The target was a cytoplasmic protein from Pseudomonas.

Target sequence: MDYQLQEECITLPKGFSDRTVNMFVLGQDIPAPLSITLSRDIHLQGEDLNTYVQRQLKLLTSRLRSYTVLARKAISTSNASLEPGIEIEAYYLNETHTIHQRQAAFMIGGGQVLVFSYTSQADFTDQRNRDWTDLIASFTSKSETTLNSVKE

Starting minibinder sequence: GKEELLELVRNSSFLYPPLVQEAASKLQKLAKKYPGAFNIEEFKKSLGSKESAAEFIADLFEFEEKVEKQ

Predicted starting complex, target first:
């Protein structure tokens, strides 16, 4: 099923930052057994995607217990105008539980990095790995159309 | 400290999901031990923005730290 993030668009004044988070969860439990988040960061001036991701990994390693990177690889959406992103496959410990993670980061212009996160309380099955790949591949950017309500 | 945590939650999309997961685990335990101290529905509502999530998570972690000093 396709998910549209917005039915309508607004134009924000210059200088406003988008701090929204889209969060999708499996089931009703807290914490959820599986969740997806989509949010945006502002990267440092002059920072490329590789440097941004390295800075994030240092932060995660310093803050999370036993944060362990299993893989770092290129990842693409279906949007050809968007440069390939970086995917991190990782796990860490929350008390006695292993938390499994996939994160994908993309430069989207305007000083912004778009980040998808896939967080699981269990090892990713083959199906969940395919679901993750399909989720990222399904991302299409709507045309950056300014809604012009001005009529003749 | 608390202020550093708020800044981290606000400014790191990579760190946001792990902190939400940690907060959810703590909330589940603390809500059982201290009924009425935290509202699970308010937690869920807070997760739609980095700002509101940061405030809730920071308050939750501060509360936990205080009760564990006793």
């Amino acid at each position: 099923m396709d998910y549209q993030l917005q039915e309508e668009c607004i134009t924000l004044p210059k200088g406003f930052s988008d701090r929204t988070v889209n969060m999708f969860v499996l089931g009703q439990d807290i914490p959820a057994p599986l969740s997806i988040t989509l949010s945006r960061d502002i990267h440092l001036q002059g920072e490329d995607l590789n440097t941004y991701v390295q800075r994030q990994l240092k932060l995660l390693t310093s803050r999370l217990r036993s944060y362990t990177v299993l893989a770092r690889k290129a990842i693409s959406t279906s949007n050809a105008s968007l440069e390939p992103g970086i995917e991190i496959e990782a796990y860490y410990l929350n008390e006695t539980h292993t938390i499994h993670q996939r994160q994908a980061a993309f430069m989207i212009g305007g000083g912004q990095v778009l980040v998808f996160s896939y967080t699981s309380q269990a090892d990713f099955t083959d199906q969940r790995n395919r679901d993750w790949t399909d989720l990222i591949a399904s991302f299409t950017s709507k045309s950056e159309t300014t809604l012009n309500s001005v009529k003749e | 400290g608390k202020e550093e945590l708020l800044e981290l939650v606000r400014n790191s999309s990579f760190l946001y999901p792990p902190l939400v997961q940690e907060a959810a685990s703590k909330l589940q335990k603390l809500a059982k031990k201290y009924p009425g101290a935290f509202n699970i529905e308010e937690f869920k509502k807070s997760l739609g923005s980095k700002e509101s999530a940061a405030e809730f998570i920071a308050d939750l972690f501060e509360f936990e730290e205080k009760v564990e000093k006793q």

All structures and binding outcomes described here were computed, and none was tested experimentally.

## Design 1

For L5N, R10Y, L15E and A24K, the predicted binding verdict was strongly unfavorable relative to the starting design, the first reference. No reliable complex was obtained. Binder Leu15, in helix 2, had packed against target Leu59, Leu60, Arg63 and Leu64. Placing a charge among these leucines was a plausible cause, although the other substitutions could have contributed.

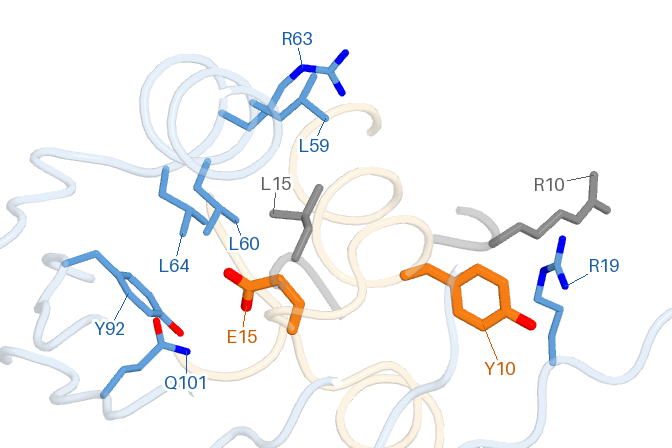
L15E and R10Y near target Arg19, Leu59, Leu60, Arg63 and Leu64, with old side chains gray, new ones orange and target residues blue. Each close-up shows one of several predicted models, with close polar atoms joined by dashes; a bond that most other predictions lack is treated as absent in the text.

## Design 2

Taken together, F14H, S25R, Q28R and K29R were predicted to disfavor binding strongly, again leaving no dependable pose. Binder Phe14 had occupied a pocket formed by target Tyr52, Gln56, Leu60, Gln103, Ala105 and Val115, which the smaller, more polar histidine may have suited poorly. The arginines also replaced binder residues bonded to target Asn94, Ile30 and Glu95, so the cause remained uncertain.

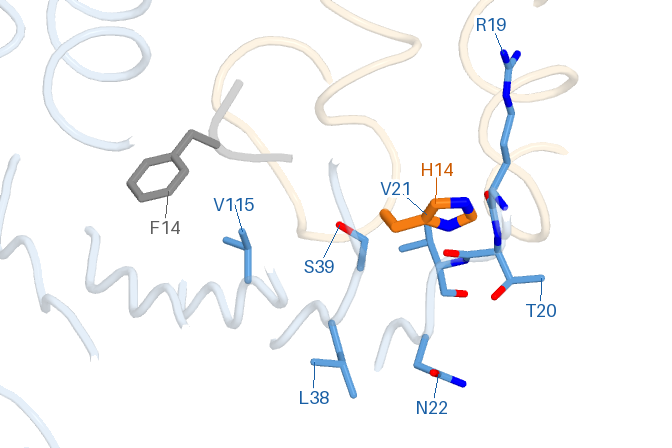
F14H laid onto the earlier design's pose, with target Arg19, Val21, Leu38, Ser39 and Val115.

## Design 3

In our computational screen, S13A with E51D was predicted to leave binding about unchanged. Binder Ala13 lost the serine's side-chain hydrogen bonds around target Ser39, Arg40 and Asp41, but kept its backbone bond to Asp41 and packing on Val115. Binder Asp51 preserved the salt bridge to target Arg19. The serine hydroxyl therefore seemed dispensable.

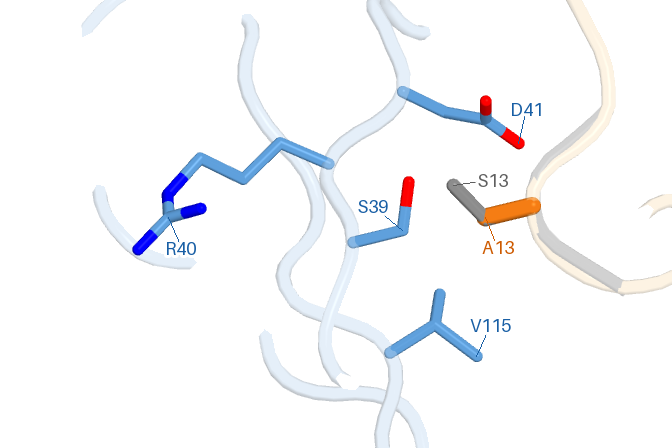
S13A beside target Ser39, Arg40, Asp41 and Val115.

## Design 4

With L15F and K50Q, the binder was predicted to bind less tightly. Binder Phe15 retained target Leu60 and Arg63 but lost Leu59 and Leu64, suggesting that a flat ring fitted this helical surface less well. In binder helix 4, Gln50 gave up the salt bridge to target Asp41 and the hydrogen bond to the Arg40 backbone. Either substitution could have been responsible.

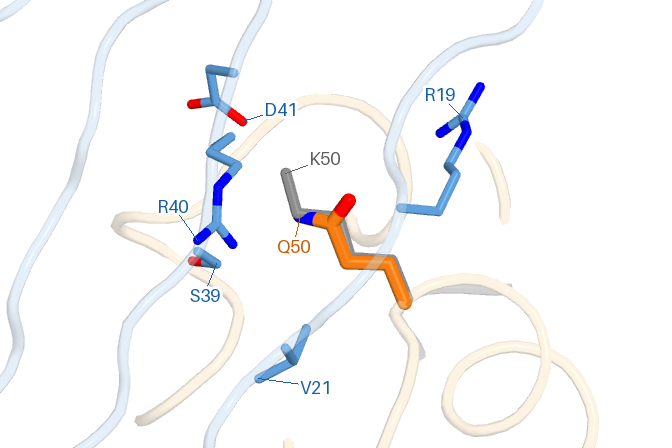
K50Q with target Arg19, Val21, Ser39, Arg40 and Asp41.

## Design 5

For L8F and S12V, the predicted verdict was strongly unfavorable. In binder helix 1, Phe8 only grazed target Leu59, against which the leucine had packed. Binder Val12, in the following loop, met Leu59 but could not reproduce the serine's hydrogen bond to target Gln56. Binder Leu15 also lost Leu59, so the added hydrophobic bulk may have disturbed the local fit.

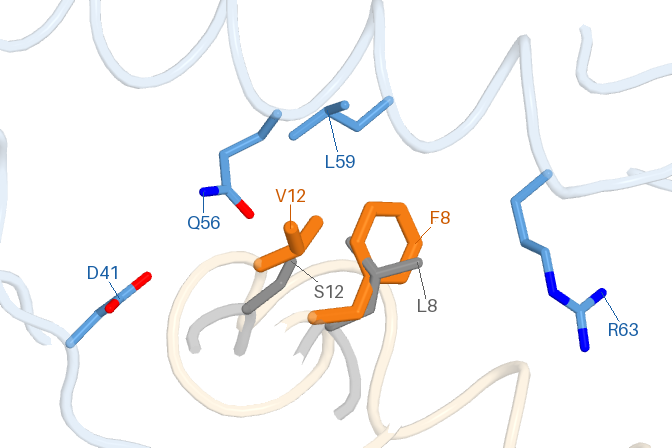
S12V and L8F near target Asp41, Gln56, Leu59 and Arg63.

## Design 6

Taken as a pair, Y16F and K50A appeared binding-neutral in the predictions. Binder Phe16 still packed on target Val21 and added Thr37. Binder Ala50 kept only the backbone hydrogen bond to target Arg19. Losing the Asp41 salt bridge was thus tolerated here, which pointed tentatively to L15F as the liability in design 4.

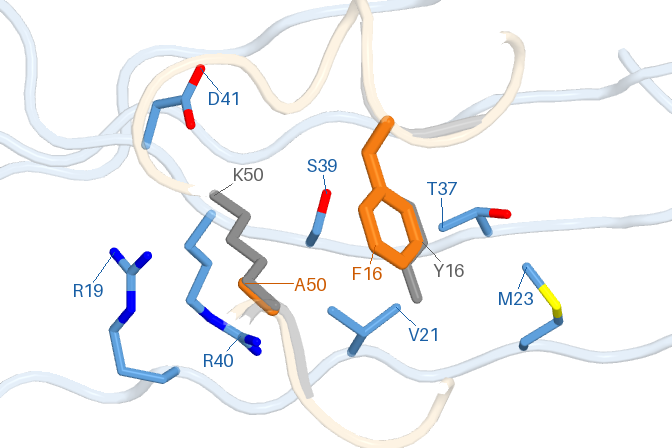
K50A and Y16F with target Arg19, Val21, Thr37, Arg40 and Asp41.

## Design 7

The combination of P18S and S49N was predicted to strengthen binding, and this design became the reference. Binder Ser18, in helix 2, retained the proline's packing on target Leu64 and Tyr92 while adding hydrogen bonds to Tyr92 and Gln101. Binder loop residue 49 remained peripheral. Satisfying these polar groups was the likelier source of the gain, though P18S was not tested alone.

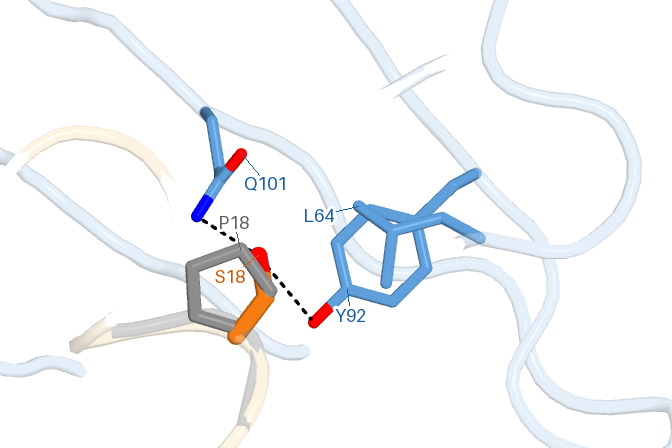
P18S beside target Leu64, Tyr92 and Gln101.

## Design 8

With Y16L and K50R, the binder was predicted to bind more tightly, and both were carried into the new reference. Binder Leu16 maintained packing on target Val21. Binder Arg50 kept the lysine's bonds to target Arg19, Arg40 and Asp41 and also packed against Arg19, despite their like charges. Binder Arg10 gained a backbone hydrogen bond to Arg19. Closer packing along this target segment may have explained the improvement.

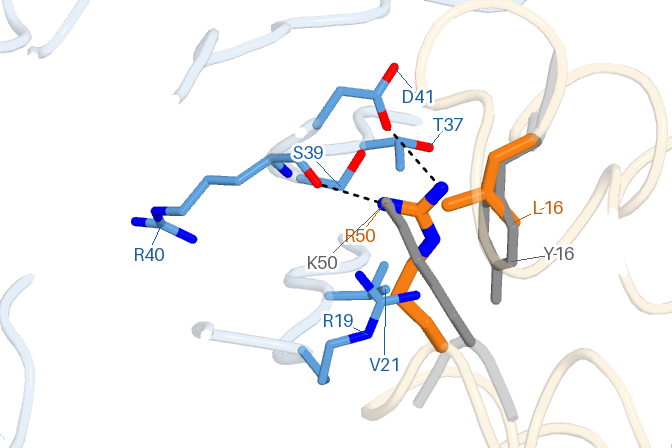
K50R and Y16L with target Arg19, Val21, Ser39, Arg40 and Asp41.

## Design 9

For L8E and E22I, the predicted verdict was neutral, and the reference stood. Binder Glu8 still packed on target Leu59 and formed a salt bridge with Arg63. Binder Ile22 surrendered the glutamate's bridge to that same arginine and packed on target Tyr92. The bridge had effectively moved from helix 2 to helix 1, perhaps explaining the even result.

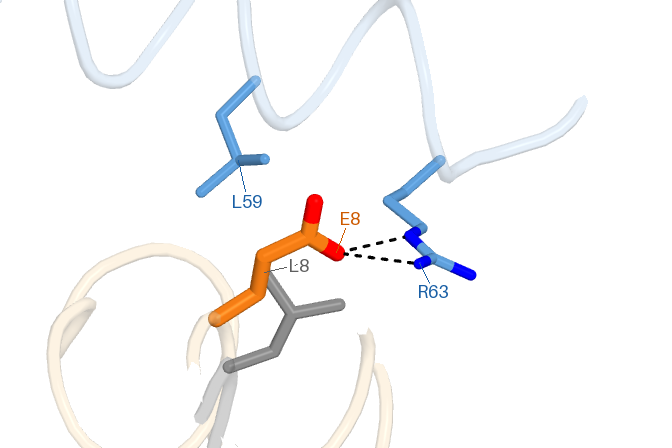
L8E beside target Leu59 and Arg63.

## Design 10

Taken together, L8E, P17A, E22I and Q28K were predicted to favor binding, and all four entered the reference. Glu8 and Ile22 behaved much as in design 9, implicating P17A, Q28K or both. Binder Pro17 had packed on target Ser117, whereas Ala17 lay only lightly against the target strands. Binder Lys28 lost the glutamine's hydrogen bond to the target Ile30 backbone. These reduced contacts did not explain the gain, although alanine may have let helix 2 settle more comfortably.

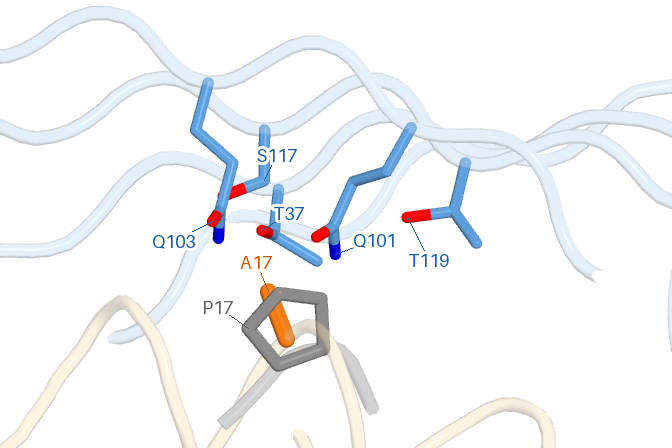
P17A facing target Thr37, Gln101, Gln103, Ser117 and Thr119.

## Design 11

In our screen, S13Y, A17S, N49Y and E51Q were predicted to weaken binding greatly, and no credible pose emerged. Binder Ser13 had sat against target Ser39, Asp41 and Val115, where alanine was tolerated but tyrosine may have been too large. Binder Gln51 also lacked the charge that had paired with target Arg19. The individual effects could not be separated.

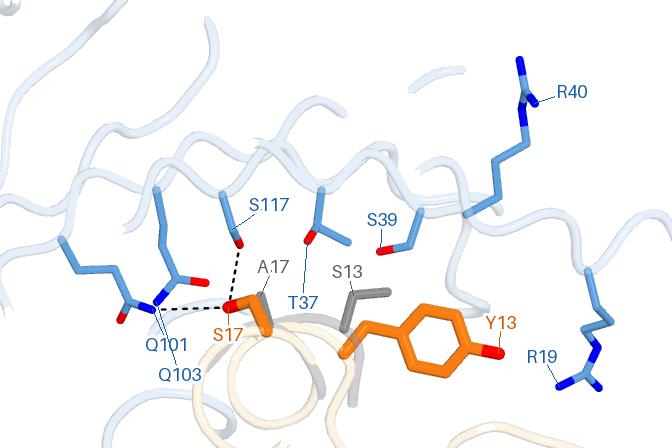
S13Y and A17S near target Thr37, Ser39, Arg40, Gln103 and Ser117.

## Design 12

With E8K, A17L, I40L and L47Y, the binder was predicted to bind far less tightly. Binder Lys8 replaced the salt bridge to target Arg63 with packing between like-charged residues. Binder Leu17 reached target Thr37, Leu38, Ser39, Val115 and Ser117, but neighboring Leu16 lost target Val21, suggesting that the bulk displaced the helix. In binder helix 3, Leu40 lost a faint contact with target Ile30, and Tyr47 packed on target Met23.

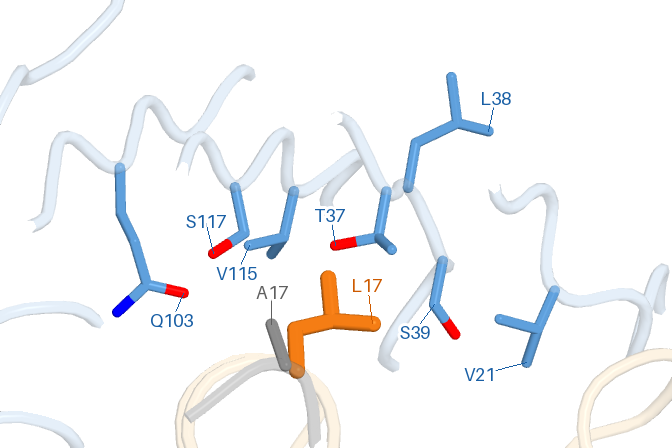
A17L with target Val21, Thr37, Leu38, Ser39, Val115 and Ser117.

## Design 13

For E51D and V67E, the predicted verdict was neutral. As in design 3, binder Asp51 maintained the salt bridge to target Arg19, suggesting that charge mattered more than side-chain length. Binder residue 67, in helix 4, made no lasting target contact in either form.

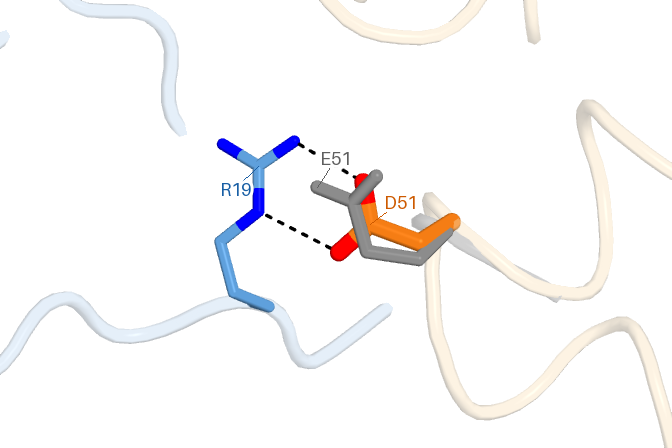
E51D beside target Arg19.

## Design 14

Taken as a pair, E8N and F14Y were predicted to be binding-neutral. Binder Tyr14 reproduced the phenylalanine's pocket contacts, so an added hydroxyl seemed acceptable. Binder Asn8 kept target Leu59 and hydrogen-bonded to Arg63, while binder Glu4 took over the salt bridge, possibly compensating for the lost charge.

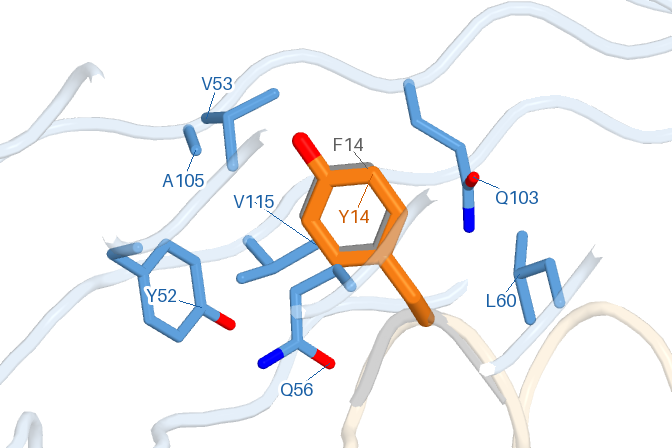
F14Y among target Tyr52, Gln56, Leu60, Gln103, Ala105 and Val115.

## Design 15

The set G1Q, L15Q, L16W and K44H was predicted to weaken binding sharply. Binder Gln15 lost target Arg63 and placed a polar amide against Leu59 and Leu60, a plausible cost. Binder Trp16 added target Thr37 to its Val21 contact, while binder His44 loosened its hold on target Ile30. The binder's first residue lost a marginal contact with Arg63. No single substitution could be held responsible.

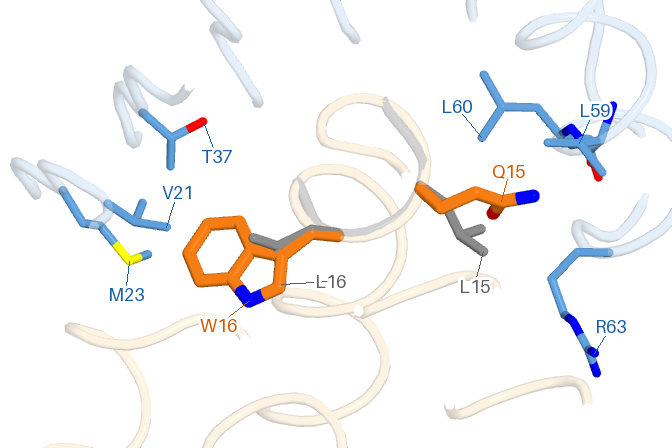
L15Q and L16W with target Val21, Thr37, Leu59, Leu60 and Arg63.

## Design 16

With F14I and L15M, the binder was predicted to bind less tightly. Binder Ile14 no longer reached target Tyr52 or Ala105 and lost the backbone hydrogen bond to Gln103, whereas binder Met15 kept the leucine's partners. Incomplete filling of the pocket was therefore the likelier explanation.

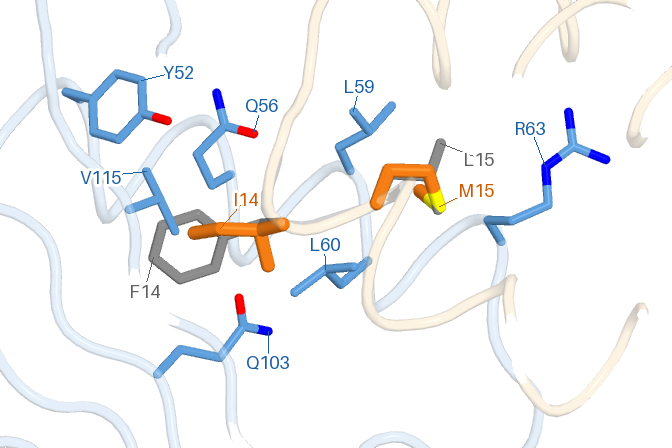
F14I and L15M with target Tyr52, Gln56, Leu59, Leu60, Arg63, Gln103 and Val115.

## The resulting binder

Design 10 was the best overall, with a confidently modelled interface and far better predicted binding than the starting design. It carried L8E, Y16L, P17A, P18S, E22I, Q28K, S49N and K50R.

Final sequence: GKEELLEEVRNSSFLLASLVQIAASKLKKLAKKYPGAFNIEEFKKSLGNRESAAEFIADLFEFEEKVEKQ

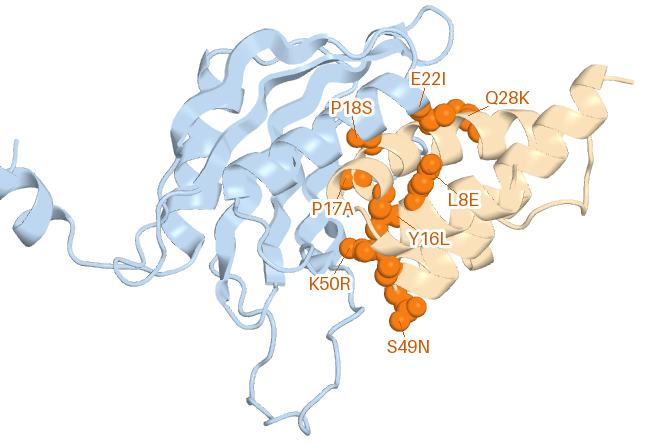
The final complex, with the target pale blue, the binder pale orange and side chains that differ from the start shown as orange spheres.

The predictions favored an interface centered on binder helix 2. Position 14 suited phenylalanine or tyrosine, filling the pocket between target Tyr52, Leu60 and Val115, and position 15 suited leucine against target Leu59 and Leu60. Small residues were favored at binder positions 13 and 17, facing the target strands, along with leucine at 16 against target Val21 and serine at 18 to engage target Tyr92 and Gln101.

Around this core, the favored binder kept Ser12 bonded to target Gln56, an acidic residue near target Arg63, Arg50 beside target Asp41, and either acidic side chain at 51 for target Arg19. The predictions argued against polar or aromatic residues at 15, histidine or isoleucine at 14, bulk at 13 or 17, lysine at 8, and Phe8 combined with Val12. Because every substitution was tested alongside others, these preferences remained inferences.